The starting design is an 83-residue helical minibinder that lies against tagatose 1,6-diphosphate aldolase 2. Every structure and binding outcome described here is a computed prediction, not a measurement.

Target sequence: MNELTTLERRGMATISTEGGNMLIVAGDQRNGMKAVMKDAVDGPGSITVEQLAEAKADLVRYLGNHAPAILLDPEVALPKIVDDGVLSRNTALVVGMDASGFEETEGLRYTRFVDGVTPRVVRDLGGDVAKMLFYMRPEQQGVDSRVAEEIRDLVKACSAEGLLLIVEILTYQLEGESDEDYKAGFGKIIADSTRISVECGAKVLKLPYPGSAEACAAVTEAAQGVPWAVLSAGVDHETFIEQVRIAVANGARGAMAGRSLWKDSMAVSAETREDLLTNRALPRLRELNEAVDA

Starting binder: SIREAVEVAKGDEEFYGLFLVALFDHLYEENGGDRKAARSIYTNPSKITDEDIRKAFQLLAVEADDDYDDDDFRRKAKKILNR

Predicted complex (target, then binder):
Amino acid sequence: MNELTTLERRGMATISTEGGNMLIVAGDQRNGMKAVMKDAVDGPGSITVEQLAEAKADLVRYLGNHAPAILLDPEVALPKIVDDGVLSRNTALVVGMDASGFEETEGLRYTRFVDGVTPRVVRDLGGDVAKMLFYMRPEQQGVDSRVAEEIRDLVKACSAEGLLLIVEILTYQLEGESDEDYKAGFGKIIADSTRISVECGAKVLKLPYPGSAEACAAVTEAAQGVPWAVLSAGVDHETFIEQVRIAVANGARGAMAGRSLWKDSMAVSAETREDLLTNRALPRLRELNEAVDA
Amino acid sequence: SIREAVEVAKGDEEFYGLFLVALFDHLYEENGGDRKAARSIYTNPSKITDEDIRKAFQLLAVEADDDYDDDDFRRKAKKILNR
Repeated sequence: MNELTTLERRGMATISTEGGNMLIVAGDQRNGMKAVMKDAVDGPGSITVEQLAEAKADLVRYLGNHAPAILLDPEVALPKIVDDGVLSRNTALVVGMDASGFEETEGLRYTRFVDGVTPRVVRDLGGDVAKMLFYMRPEQQGVDSRVAEEIRDLVKACSAEGLLLIVEILTYQLEGESDEDYKAGFGKIIADSTRISVECGAKVLKLPYPGSAEACAAVTEAAQGVPWAVLSAGVDHETFIEQVRIAVANGARGAMAGRSLWKDSMAVSAETREDLLTNRALPRLRELNEAVDA
Repeated sequence: SIREAVEVAKGDEEFYGLFLVALFDHLYEENGGDRKAARSIYTNPSKITDEDIRKAFQLLAVEADDDYDDDDFRRKAKKILNR
């Protein structure tokens, strides 16, 4: 089991509900957030960086400030949301270190880092916790792989700054792998990736829904006491609530939700954002809080 | 055709939104980072070529920014490009 330092324990507490389970609103999407913003005159393509930043600020005002934590990107959202005083003093800031997209080499995916965003920079932006995404196929990207080395190095670098790192694992279908084989193996891929990540020193995990109660239990076993939170993957709210209930019943220690909460609540107009975030997304967040602490 | 694929894409609101963002990003790069020039083309369907549309789907296939369903949207874009 990978031990938390005292400062990392403070980080873990600040992203958790009174019930001790993680609950994070994810707002670190760039193009994915633009893509769902309503009422852009000619569609979302012409949405500016400034319009996106203003939408992210309202996401924080009307939704994120009602959760233990908000996950934001350092490219669009920060430092502006902190400097403008939008973030509640009661809401922890998680800073995402991954850039959009990925590098692909010989059919394997590798995460891209935002240039110049180190653990020290995360702290300077006001970050209480960091998050980094890693792509993994555990049979091809095992404990001796480049991905494993990147995880080990970043966990060490964050720990040196007293910064808790959420290790996010995503997976992907290999070229030549059938849809049927990928789907059938998904739970094992997530469990094996969990095991590798923990061996690499991961102290907190953000993982896809493994697929079933049995798969969730296998992930919890593979985590060897390292807490994991289930991510929403953009599924609808009702689907995600069911996934969270199953995951928590089988050892997950929280949830991290983005588009499942707010993808139908973002708009170019500030008036529309306030209405939809307050009257649609916020009730969803409250239901998610109940599911996480059930 | 690639234009027929765009019409089909309109049936998936999130995918179509990603396509439109990728299309603008392509036009922005093609016009040397001149946002006003890119917007002029983006807002005028007659100026958008089949090649512009293919480039937008190419960007979606490898660079779509998503929590997650990137792989589904990426595969959808790849299928469109390989038809």

The binder sits on two neighbouring patches. Its helix 2 lays L18, L20, V21 and F24 against a target surface formed by N31, K34, A35 and P44 to S46, while R35, R39 and Y42 of helix 3 hold the target stretch from D42 to T48. Further along, an acidic binder loop and helix 5 face target Q29, R30, F102, R109 and A233.

The first mutant combines G17S, D65R and D69N. Binder G17 grazes target A35 and P44, D65 hydrogen-bonds to the backbone of target R30, and D69 skims target A233 and R259. The mutant is expected to reduce affinity. S17 rests on A35, but R65 only brushes target N31 and N69 has no lasting partner. Losing the backbone bond and negative charge near target arginines may be the cost.

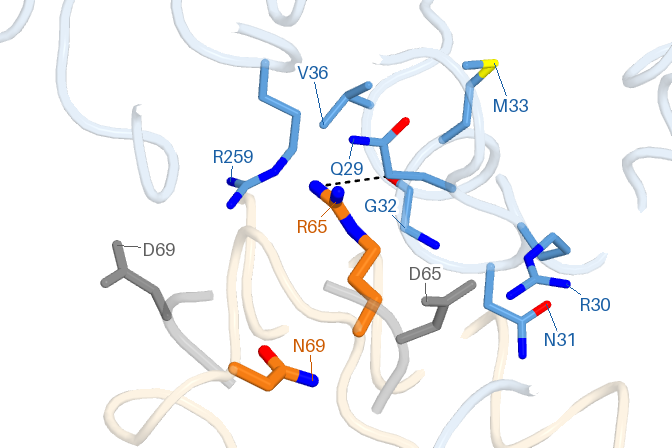
D65R and D69N with target Q29 to M33, V36 and R259; old side chains are gray, new ones orange and target residues blue. Each close-up shows one of several predicted models, with close polar atoms joined by dashes; the description keeps to bonds found in a majority of the models.

Again from the start come L20F, E63K and R74K. Binder L20 lies on target P44, E63 grazes target G101, and R74 leans on target F102 near the like-charged R109. Affinity is expected to fall sharply. F20 keeps P44, but K63 makes no stable contact, and K74 leaves F102 while remaining near R109. Lost packing with continued repulsion could contribute, though no change is isolated.

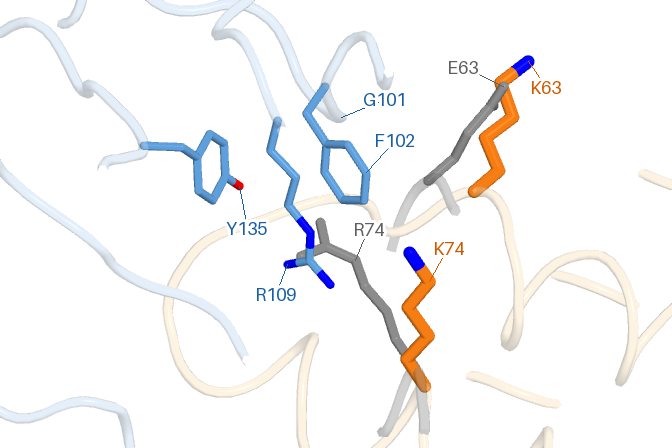
R74K and E63K with target G101, F102, R109 and Y135.

E63D alone shortens the binder glutamate that grazes target G101. Expected affinity is essentially unchanged, so the start remains the running best. D63 keeps the charge and the faint contact, and binder D67 gains a backbone bond to target G32 without evident benefit.

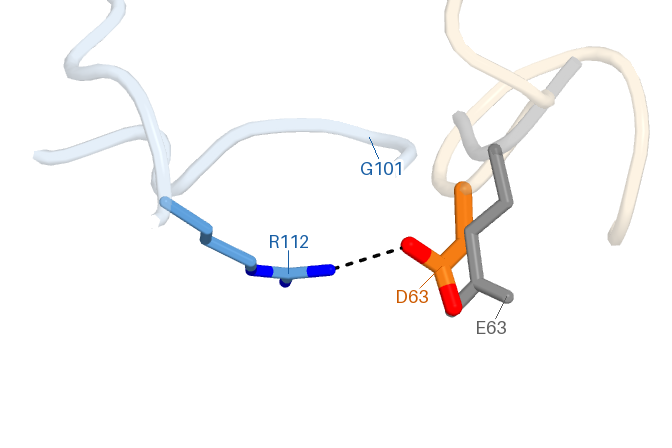
E63D with target G101 and R112.

The next mutant joins E63D to G17N and D66N. Binder G17 and E63 touch the target only lightly, and D66 has no settled partner. This combination is expected to enhance affinity and becomes the running best. N17 fits against target A35 and P44 and bonds to the A35 backbone, while D63 forms a salt bridge with target R112. N66 nestles against target G101, L133 and Y135, hydrogen-bonding to Y135 and the backbones of A99 and G101. Binder A64 also pairs its backbone with G101. Asparagine can donate side-chain hydrogen bonds where aspartate cannot, which plausibly suits this exposed backbone, but the credit belongs to the set.

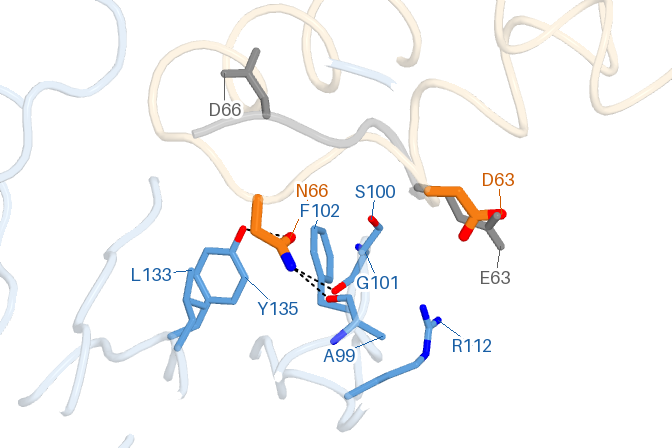
D66N and E63D with target A99 to F102, R112, L133 and Y135, the old binder overlaid on the new pose.

On this new background, V21E replaces a valine seated against target N31, K34 and P44. The change is expected to reduce affinity greatly. E21 keeps the same neighbours, so lost contacts are not the explanation. More likely, partly burying a carboxylate costs more than nearby K34 can repay.

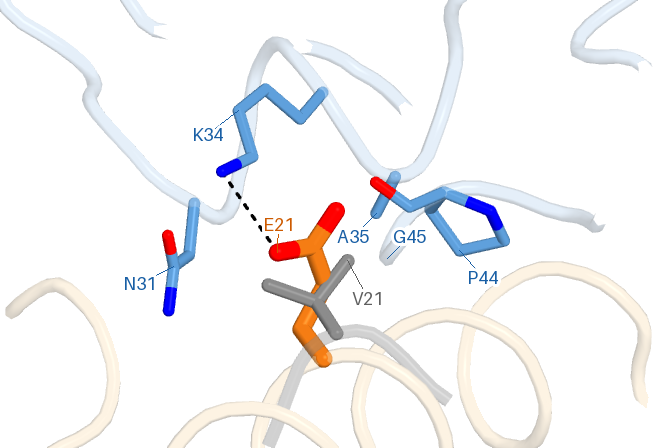
V21E with target N31, K34, A35, P44 and G45.

D67F replaces an aspartate that hydrogen-bonds to target Q29 and forms a salt bridge with target R259. Reduced affinity is expected. F67 trades those partners for target G32, and binder N66 loses its bonds to the target backbone. The ring apparently both removes a polar anchor and disturbs the loop.

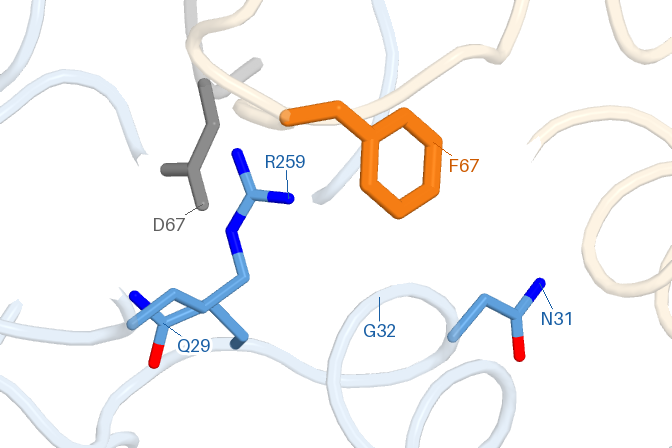
D67F with target Q29, N31, G32 and R259.

K36E reverses the charge of a helix 3 residue with no regular target contact. Predicted affinity holds level, and the change is not kept. E36 finds no partner either, probably why its charge matters little.

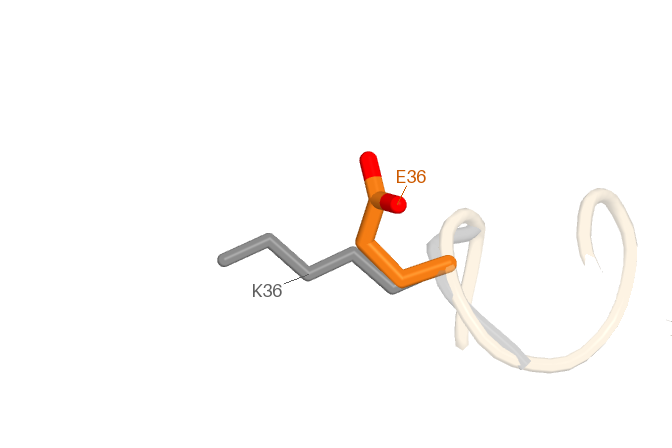
K36E, with no target residue close enough to show.

Next door, R35H alters an arginine that bonds to the backbone of target S46 and rests on T48. It is expected to leave affinity about the same and is not carried forward. H35 preserves both interactions and also lies against S46, suggesting that a shorter hydrogen-bonding side chain can do this job.

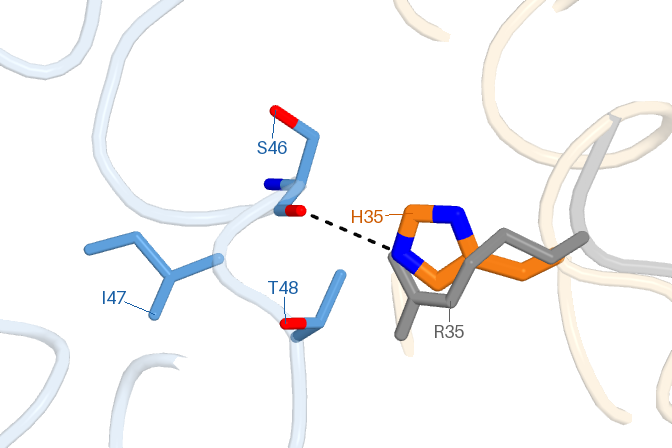
R35H with target S46, I47 and T48.

Another mutant carries L20Y, D65A and D67S. In the running best, L20 covers target P44, D65 bonds to target S100 and the R30 and G32 backbones, and D67 holds target Q29 and R259. Together the changes are expected to reduce affinity. Y20 merely brushes target P44 and G45, A65 disengages, and S67 just reaches target E168. Binder N66 also loses target Y135. Stripping the loop of its polar network is a likely cause.

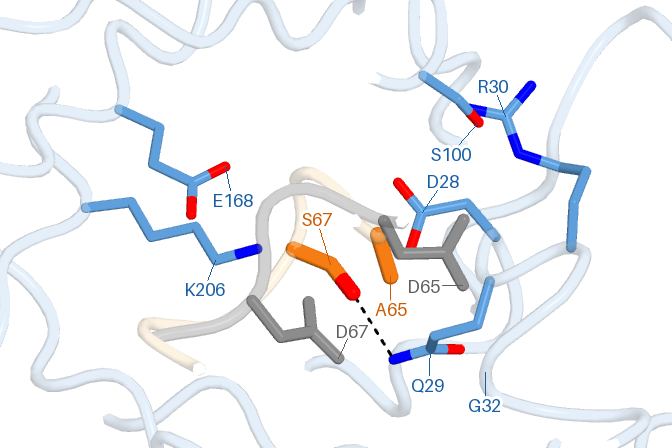
D65A and D67S with nearby target residues, including Q29, R30, G32, S100 and E168.

R74S shortens an arginine that now hydrogen-bonds to target Y135 as well as lying on F102 near R109. No appreciable shift in affinity is expected, and R74 stays. S74 still touches F102, and binder D72 gains a salt bridge to R109, perhaps offsetting the bonds that binder A64 and N66 lose to the target backbone.

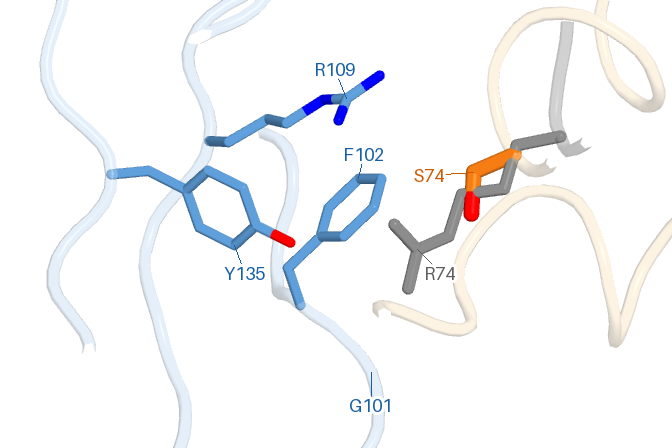
R74S with target G101, F102, R109 and Y135.

L20Y, F24W and N66L span both patches. Binder L20 sits on target P44, F24 on target G45 and S46, and N66 bonds to target A99, G101 and Y135. A large reduction in affinity is expected. W24 keeps its partners and adds a backbone bond to G45, but Y20 leaves P44 and L66 has no persistent contact. Leucine cannot reproduce the amide's hydrogen bonds, and the larger rings may also unsettle helix 3, where binder R35 and Y42 lose contacts.

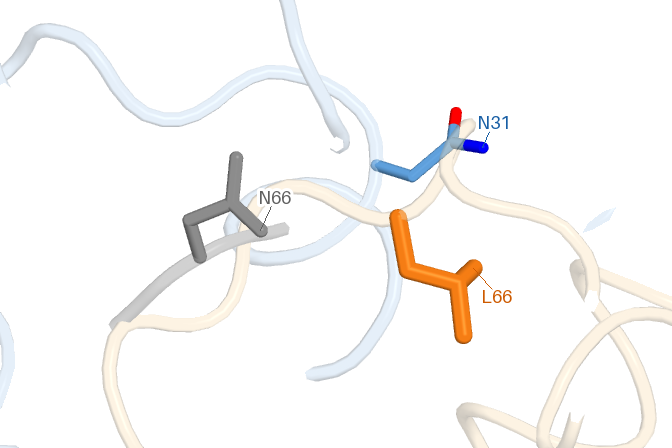
N66L with target N31, the old binder overlaid on the new pose.

V21A, F24N and D70E come next. Binder V21 meets target N31, K34 and P44, F24 covers target G45 and S46, and D70 pairs with target R259. This mutant is expected to reduce affinity severely. A21 retains only N31, N24 only G45, and E70 loses the salt bridge. Thinner hydrophobic packing and a misplaced charge probably share the blame.

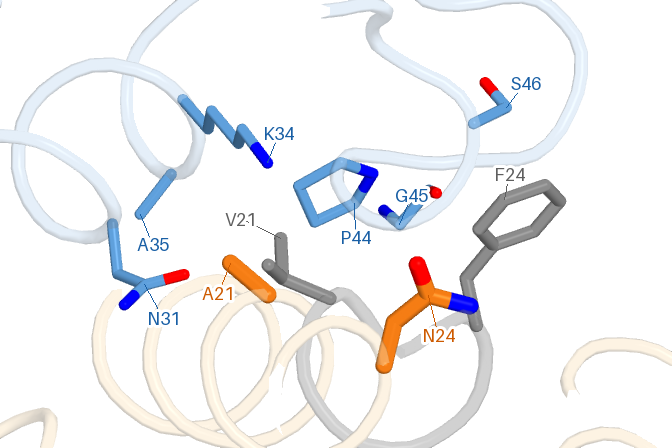
V21A and F24N with target N31, K34, A35 and P44 to S46.

A64V enlarges a loop residue whose backbone bonds to that of target G101. Expected affinity is much the same, so A64 remains. The bond survives, as seems natural for a main-chain interaction, and a new salt bridge from binder D65 to target R30 brings no clear gain.

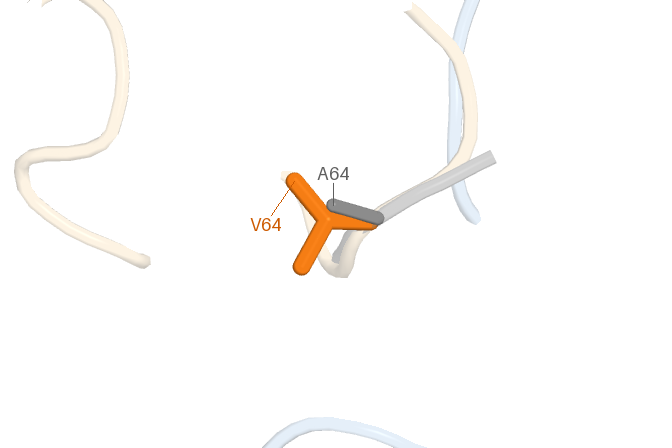
A64V, with no target residue near enough to draw.

A22M lengthens a helix 2 alanine that has no consistent contact with the target. The change is expected to enhance affinity and joins the running best. M22 reaches target N31, which also gains hydrogen bonds from the backbones of binder D63 and D65 while losing its bond to binder D25. The flexible methionine may help seat N31 between helix and loop.

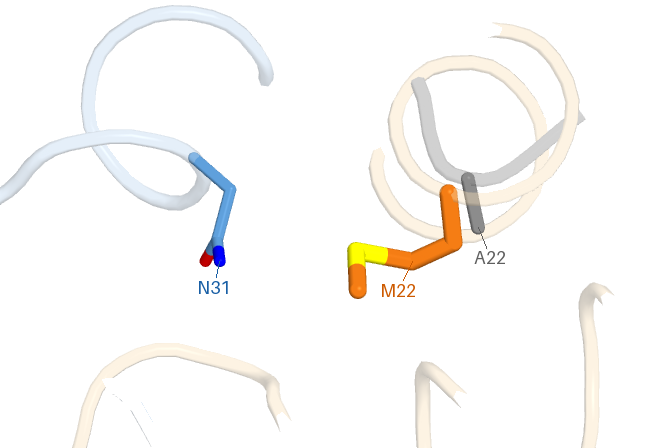
A22M with target N31.

The best design overall carries G17N, A22M, E63D and D66N. Its interface is confidently modelled, and it is predicted to bind more tightly than the start.

Final binder: SIREAVEVAKGDEEFYNLFLVMLFDHLYEENGGDRKAARSIYTNPSKITDEDIRKAFQLLAVDADNDYDDDDFRRKAKKILNR

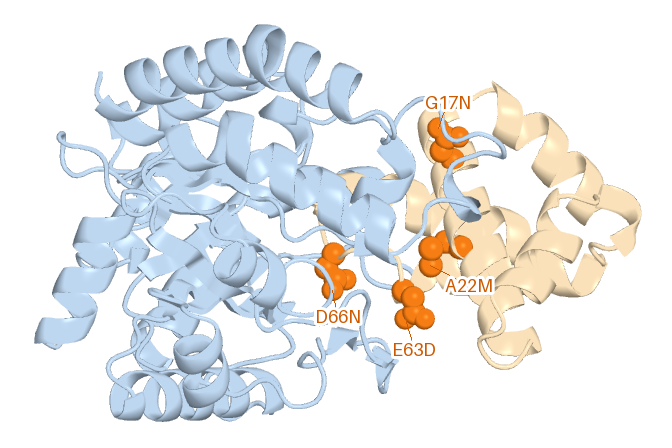
The final complex, with the target pale blue, the binder pale orange and side chains that differ from the start as orange spheres.

For this target, the predictions favor a largely nonpolar helix beside a polar, acidic loop. On the binder's helix 2, they favor L18, L20, V21, M22 and F24 against target N31, K34, A35, P44 and G45, with an amide at 17 to reach the A35 backbone. Helix 3 supports this through R39, Y42 and a hydrogen-bonding residue at 35. In and around the loop, they favor aspartates at binder 63, 65, 67 and 70, facing target R112, Q29 to G32 and R259, and asparagine at 66 for target A99, G101 and Y135. Several of these preferences rest on combined changes.

Binder positions 36, 64 and 74 tolerate the single changes tried. The clearest things to avoid are an acid at 21 and an aromatic ring in place of D67. With less certainty, the predictions also disfavor aromatics at 20, smaller side chains at 21 and 24, and loss of the hydrogen bonds made by 65 and 66.